The target is a tetratrico peptide repeat group 5 domain-containing protein, or one domain of it: MDEFWESQVEAFWKNCYGKDAVQLRKELEQLLAGMDPKDPRVLFEIASLHDFLGEEERAVAPYQQALDSGLSGQKREEALIQLASTLRNLGQFHQAISLLQLFPSTSELHADAQGFLALALLDAGHSAEAVRTAVTALAPHTRLYARALTAYAQDLSVPGVAQA

The starting design is a 73-residue minibinder: SERLDFAAGAFTRESREAFERRLEEIEARGPSDPDRTLLRIARRLLEAAEGGRDPFDFRATFRAAFRILESIP

A model of the two together, with the target as the first chain:
Amino acid sequence: MDEFWESQVEAFWKNCYGKDAVQLRKELEQLLAGMDPKDPRVLFEIASLHDFLGEEERAVAPYQQALDSGLSGQKREEALIQLASTLRNLGQFHQAISLLQLFPSTSELHADAQGFLALALLDAGHSAEAVRTAVTALAPHTRLYARALTAYAQDLSVPGVAQA
Amino acid sequence: SERLDFAAGAFTRESREAFERRLEEIEARGPSDPDRTLLRIARRLLEAAEGGRDPFDFRATFRAAFRILESIP
């Protein structure tokens, strides 16, 4: 039963491109009609549609409610990144930074989170920290100079140590 | 109407067609080198968005492409 519902949600998103907002709202509403409206998976899909339609202000609450209701696994990490990106688009840079700093280095989406963190740090006026974050995350994926890139990124440390 | 539909980054068939027409219009006028670079970036982002399977990744990429294209006079 849950696998069938998840398959239907997956198909909805696979076929969402090019449809207008009225059609998308109606189709998602129909998919969710048999579900508990407080289910974190339901709240996540509601938030995702608002975000997809460019309704960032309306996406924030259902993202947060999904997380507060115990959204788990990879969907939890996706929701954290998506909420942070939405908050950044709304100018809430410090809230976005706080969420993106919660990813342990062992997370599958750690590098993704570091990329969005760097963008939020830059928007918040923390340019050196943004570059440090981005280059440190990039370095393991380079061919020859990972150690040098990591070392130089770490030189971009705290304000007042500018000679580095 | 020749207005680019920027509906906060929302993707529609009409927005895509307007995006393509705008690209072609700017290219036909012989853009400056900086504007050529922006056109190349915008086109690659649109192409990347259409190849994506994740709706968040698609929407973010599409939004970026539109914002870049709209920045060109």

The target site is largely helical, with aromatic residues (Trp13, Phe52, Phe116), acidic ones (Asp51, Glu56) and a loop around Tyr17. The binder meets it mainly through its third helix, and every substitution below is in the binder. All structures and outcomes here are computed predictions, plausible but untested by experiment.

Would F6L with A8G be considered an affinity-maturing change?

No, it erodes predicted affinity, and the mutant cannot be placed reliably on the target. Neither binder loop residue had a lasting target contact, so the cause may be indirect: a smaller side chain and a flexible glycine could loosen the loop.

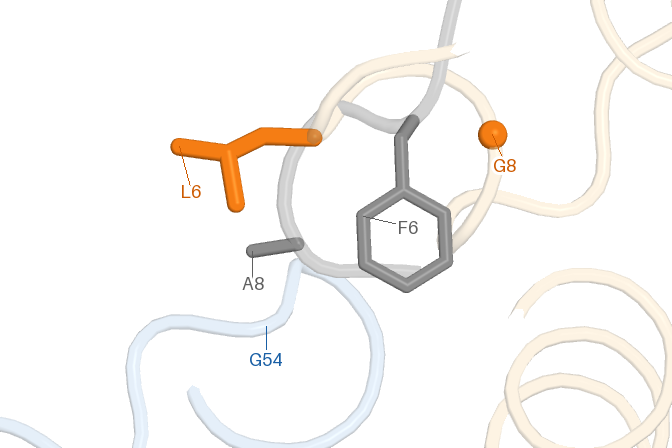
F6L and A8G, laid onto the earlier design's pose near target Gly54, with old side chains gray, new ones orange and target residues blue. Dashes in these pictures mark polar contacts in a single prediction; the text follows the consensus of the predictions, so the two can differ.

Does the S15G, R16V mutant weaken or strengthen association with the target?

It is predicted to do neither. In the binder's first helix, Val16 gains a contact with target Tyr17, while position 15 stays out of the interface. The added packing brings no net benefit, and the starting design is kept.

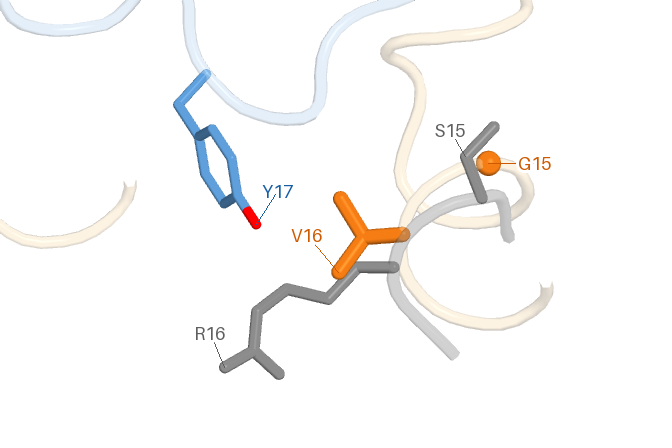
R16V and S15G with target Tyr17.

Would R53F with P55Y make a stronger or a weaker candidate?

Weaker, by prediction, with no dependable binding arrangement. Binder Pro55 rested against target Trp13, while binder Arg53 only grazed target Tyr17. Proline's compact ring suits an aromatic face, and tyrosine may be too bulky here, though either substitution could be responsible.

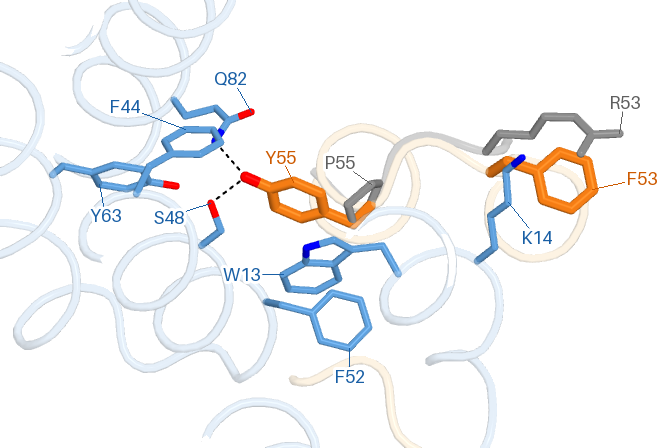
P55Y and R53F with target residues including Trp13, Lys14 and Phe52.

Compared with the best design so far, does the A10G, I41R, D54H mutant have improved binding?

No, predicted binding is on a par. Binder Asp54 sat near the like charge of target Glu78, and histidine replaces that pairing with a hydrogen bond. Binder Gly10 only brushes the target, and position 41 has no lasting contact. The friendlier chemistry yields no overall gain, and the mutant is set aside.

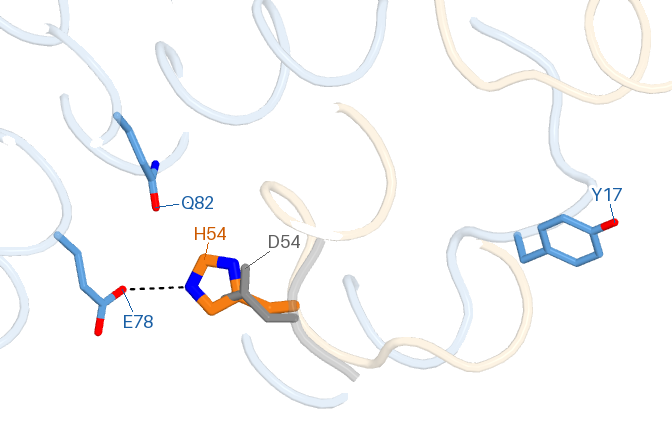
D54H with target Tyr17, Glu78 and Gln82.

Does P55A with F56H mature affinity?

No, predicted affinity falls sharply, and the binder's placement becomes uncertain. Binder Phe56 lay against target Gln82, Ser85 and Phe116, next to the proline's contact with target Trp13. Histidine is smaller and more polar, and alanine lacks proline's ring, so two neighboring anchors may be compromised together.

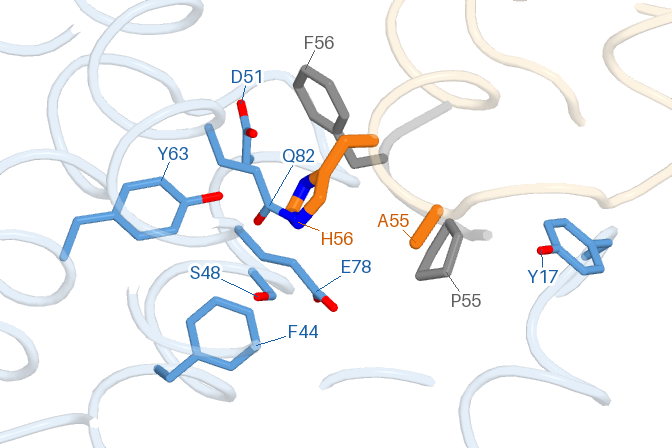
F56H and P55A, laid onto the earlier design's pose, with target residues including Ser48, Asp51 and Gln82.

Does D54L with R63T weaken or strengthen the association?

It weakens the modelled association, leaving no well-defined complex. Leucine removes the binder's negative charge near target Glu78, but threonine is probably too short to reach target Asn89 as binder Arg63 did. The two effects cannot be separated here.

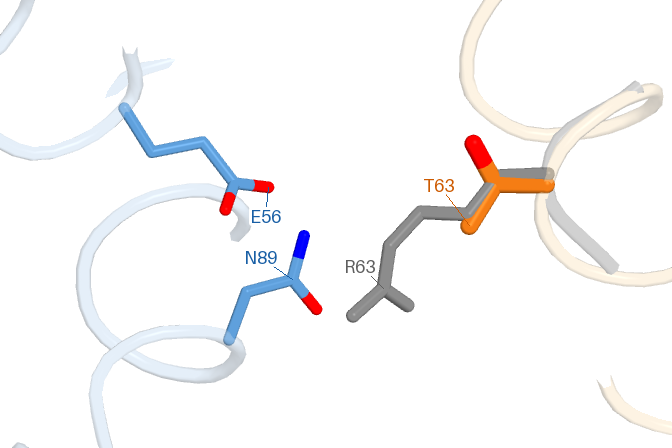
R63T with target Glu56 and Asn89.

Would the R13P, F58M, A60S mutant be a stronger or a weaker candidate?

Stronger, the prediction suggests, and all three substitutions are carried forward. Binder Arg13 only skimmed target Gly18, whereas proline settles against the target loop at Gly18, Lys19 and Asp20. Binder Ala10 also closes onto target Leu53. Methionine gives up most of binder Phe58's packing with target Tyr17 and Phe52, and position 60 stays off the interface. The closer loop fit is a plausible cause, but no substitution is tested alone.

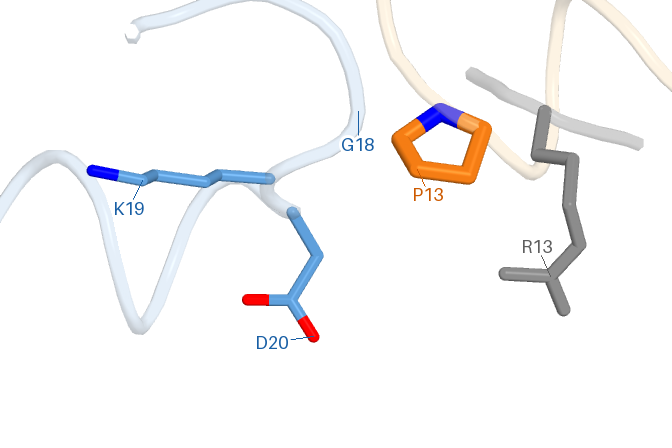
R13P with target Gly18, Lys19 and Asp20.

Against this new best design so far, does R16V with I41R improve binding?

Yes, predicted binding improves, and both are kept. Binder Arg16, which by now hydrogen-bonds to target Tyr17, gives way to a valine with no lasting target contact, and position 41 still has none. Elsewhere, binder Phe11 gains a backbone-to-backbone hydrogen bond with target Phe52, while binder Pro13 loses target Asp20. The benefit may come from resettling the binder's loop. Both substitutions appeared earlier in neutral mutants, so context seems to matter.

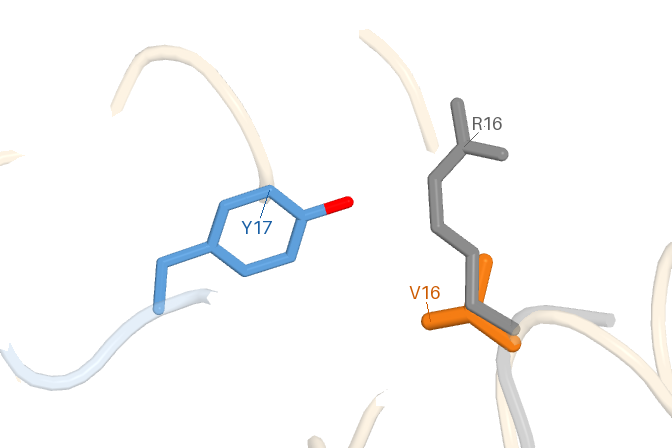
R16V with target Tyr17.

Would P55E with R59E count as affinity maturation?

No, computed affinity erodes severely, and no reliable docking remains. Binder Arg59 formed a salt bridge with target Glu56, hydrogen-bonded to the backbone of target Asp51 and leaned on target Phe52. Glutamate would probably be repelled by this acidic patch. The other glutamate puts a charge where binder Pro55 met the rings of target Trp13 and Phe52.

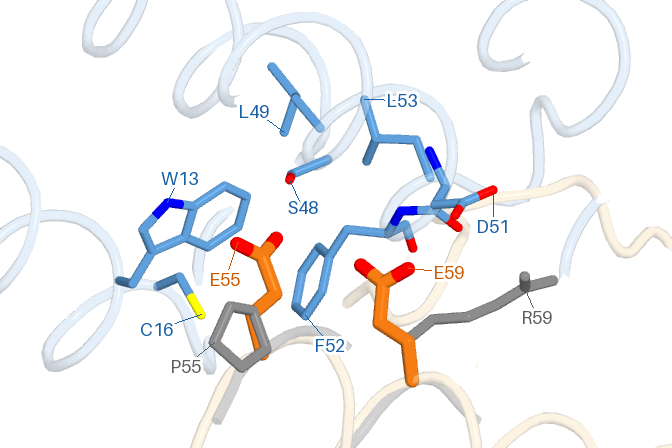
R59E and P55E, laid onto the earlier design's pose, with target residues including Trp13, Asp51 and Phe52.

Does the A8R, A10V mutant weaken or strengthen the association?

It is predicted to weaken it. Binder position 8 loses its faint touch on target Gly54, while binder Val10 meets target Leu53 as alanine did. The backbone bond from binder Phe11 to target Phe52 disappears, as does binder Pro13's contact with target Lys19. Larger side chains may push this loop out of position.

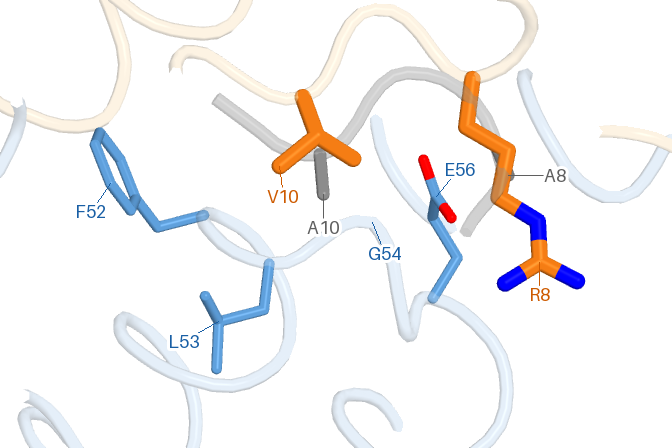
A10V and A8R with target Phe52, Leu53, Gly54 and Glu56.

Is the M58F, R63K mutant a stronger or a weaker candidate?

Much weaker, as modelled. The restored binder Phe58 lies against target Tyr17. Lysine keeps binder Arg63's salt bridge to target Glu56 but loses its hydrogen bond and packing with target Asn89, and binder Phe11's backbone bond also goes. Charge alone may not replace arginine's broad hydrogen-bonding group, although the phenylalanine could share the blame.

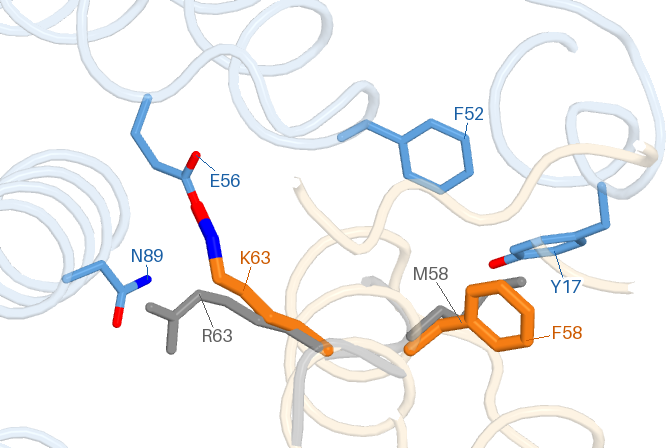
R63K and M58F with target Tyr17, Phe52, Glu56 and Asn89.

Does A10G with D57E improve binding over the best design so far?

Yes, computed binding improves, and both are carried forward. Binder Gly10 trades packing against target Leu53 for light contact along target residues 52 to 54, and binder position 57 has no lasting contact either way. Binder Pro13 regains target Asp20, and binder Met58 now reaches target Cys16, though binder Arg63 loses its salt bridge to target Glu56. Glycine may let the binder seat better, but A10G was also part of an earlier neutral mutant and cannot take sole credit.

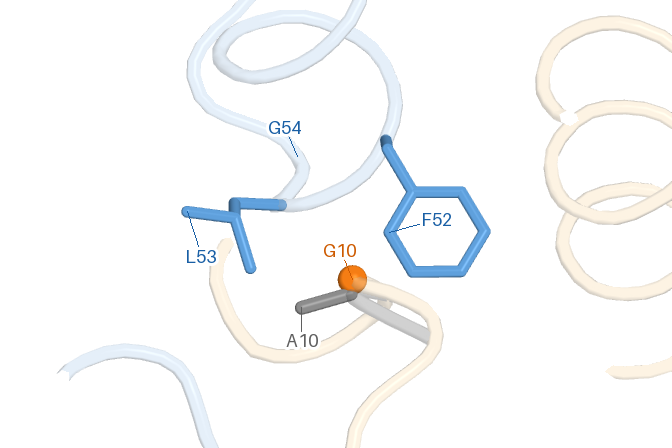
A10G with target Phe52, Leu53 and Gly54.

Is L4V with A18L an affinity-maturing change?

No, predicted affinity stays flat, and neither is kept. Both binder positions remain outside the interface. Binder Arg63 recovers its salt bridge to target Glu56 without a net gain, suggesting that this bridge matters little.

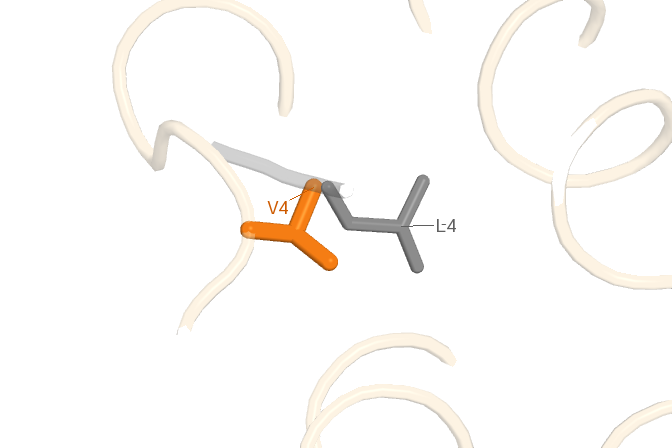
L4V, with no target residue near enough to draw.

Does the A8G, G9Q, D33E mutant weaken or strengthen the association?

Neither, in the prediction, so the best design so far stands. Binder Gly8 and Gln9 come just within reach of target Gly54, and position 33 in the second helix stays uninvolved. Such glancing contacts probably add little.

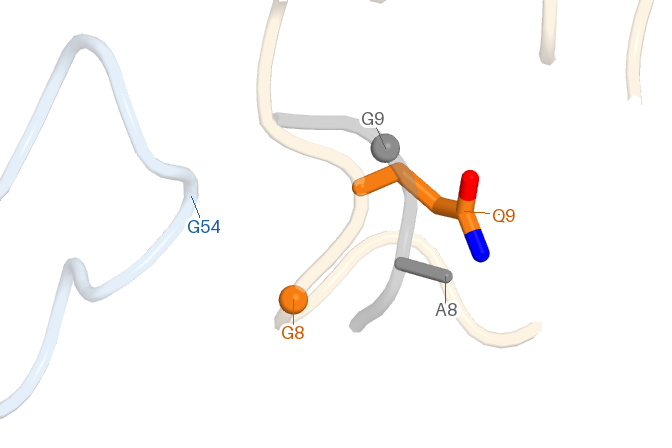
A8G and G9Q with target Gly54.

Would F11V with P55F give a stronger or a weaker candidate?

A weaker one is predicted. Binder Val11 retains the packing with target Tyr17 and Phe52 and the backbone bond. Binder Phe55 adds target Ser48 and Gln82 to proline's contacts, and binder Met58 picks up target Tyr17. Binder Arg59 gains contacts with target Asp51 and Thr86 but loses its salt bridge to Glu56, while binder Arg63 loses its hydrogen bond to target Asn89. The larger ring may shift the helix, buying packing at the cost of polar contacts.

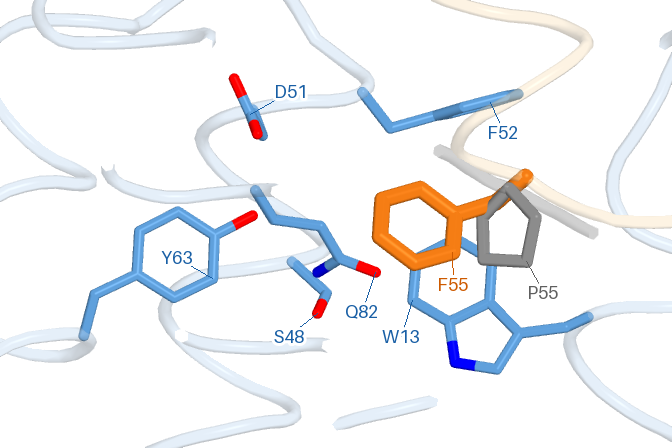
P55F with target residues including Trp13, Ser48, Phe52 and Gln82.

Compared with the best design so far, does R53W with M58Y improve binding?

No, predicted binding declines steeply. Binder Trp53 rests on target Lys14, where arginine had brought a like charge, and binder Tyr58 meets target Phe52 as well as Cys16. Binder Arg59 and Arg63 also gain contacts in the acidic patch. These apparent gains do not explain the loss, although this is the second large setback involving an aromatic replacement for binder Met58.

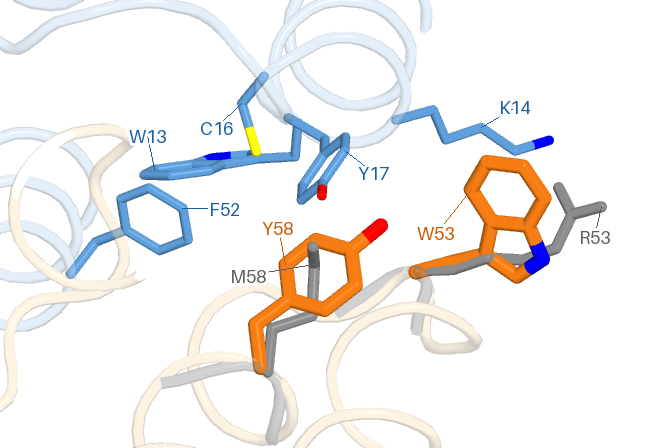
M58Y and R53W with target residues including Lys14, Cys16 and Phe52.

Do P55V, R59S and R63I together mature affinity?

No, they greatly erode predicted affinity, and the bound position is no longer clear. Serine lacks the charge and reach that binder Arg59 used at target Glu56 and Asp51, and isoleucine's side chain cannot hydrogen-bond to target Asn89. With the proline replaced too, the third helix probably loses several supports at once.

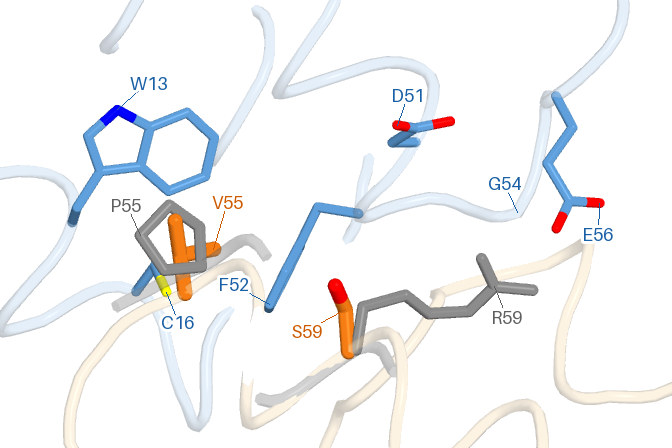
R59S and P55V with target residues including Trp13, Asp51, Phe52 and Glu56.

Does the F11Y, P55Y, F56I mutant weaken or strengthen the association?

It weakens the modelled association greatly, with no trustworthy placement. Binder position 11 gains a hydroxyl where phenylalanine met target Tyr17 and Phe52, position 55 again becomes bulky, and position 56 loses the ring that lay against target Phe116. Any of these could contribute.

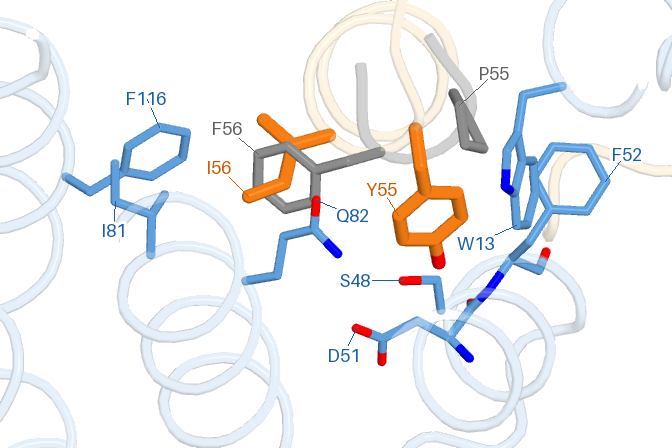
P55Y and F56I with target residues including Trp13, Phe52, Gln82 and Phe116.

The best design overall carries A10G, R13P, R16V, I41R, D57E, F58M and A60S. It has a confidently modelled interface and is predicted to bind far better than the start: SERLDFAAGGFTPESVEAFERRLEEIEARGPSDPDRTLLRRARRLLEAAEGGRDPFEMRSTFRAAFRILESIP

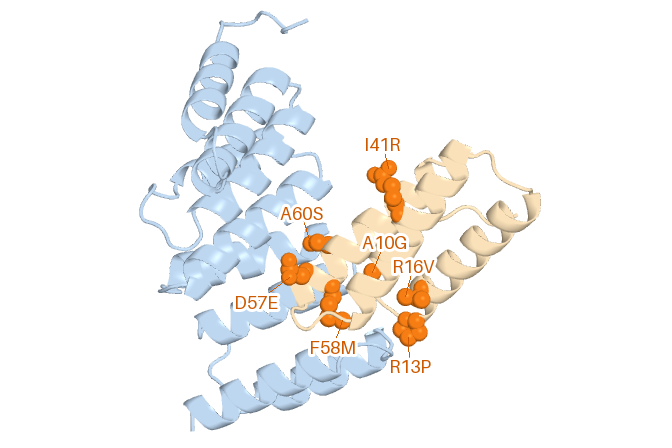
The whole final complex, with the target pale blue, the binder pale orange and side chains that differ from the start as orange spheres.

What does this target want from a binder?

The predictions favor a third helix with compact Pro55 against target Trp13 and Phe52, and aromatic Phe56 against target Gln82, Ser85 and Phe116. They also favor two long, hydrogen-bonding binder side chains: Arg59 for target Glu56 and the Asp51 backbone, and Arg63 for target Asn89. Every mutant altering one of these four fares worse, though always with other substitutions alongside. At binder position 58, designs with flexible methionine, which ends up against target Cys16, do better than their aromatic counterparts.

Elsewhere, the favored binder has tiny Gly10, a backbone bond from Phe11 to target Phe52, and Pro13 against the target loop from Gly18 to Asp20. Binder Glu50, never varied, hydrogen-bonds to target Tyr17. The predictions argue against bulk at binder position 55, crowding the loop at 8 and 10, and acidic or short side chains in place of Arg59 and Arg63. Extra contacts alone are no assurance of better predicted binding.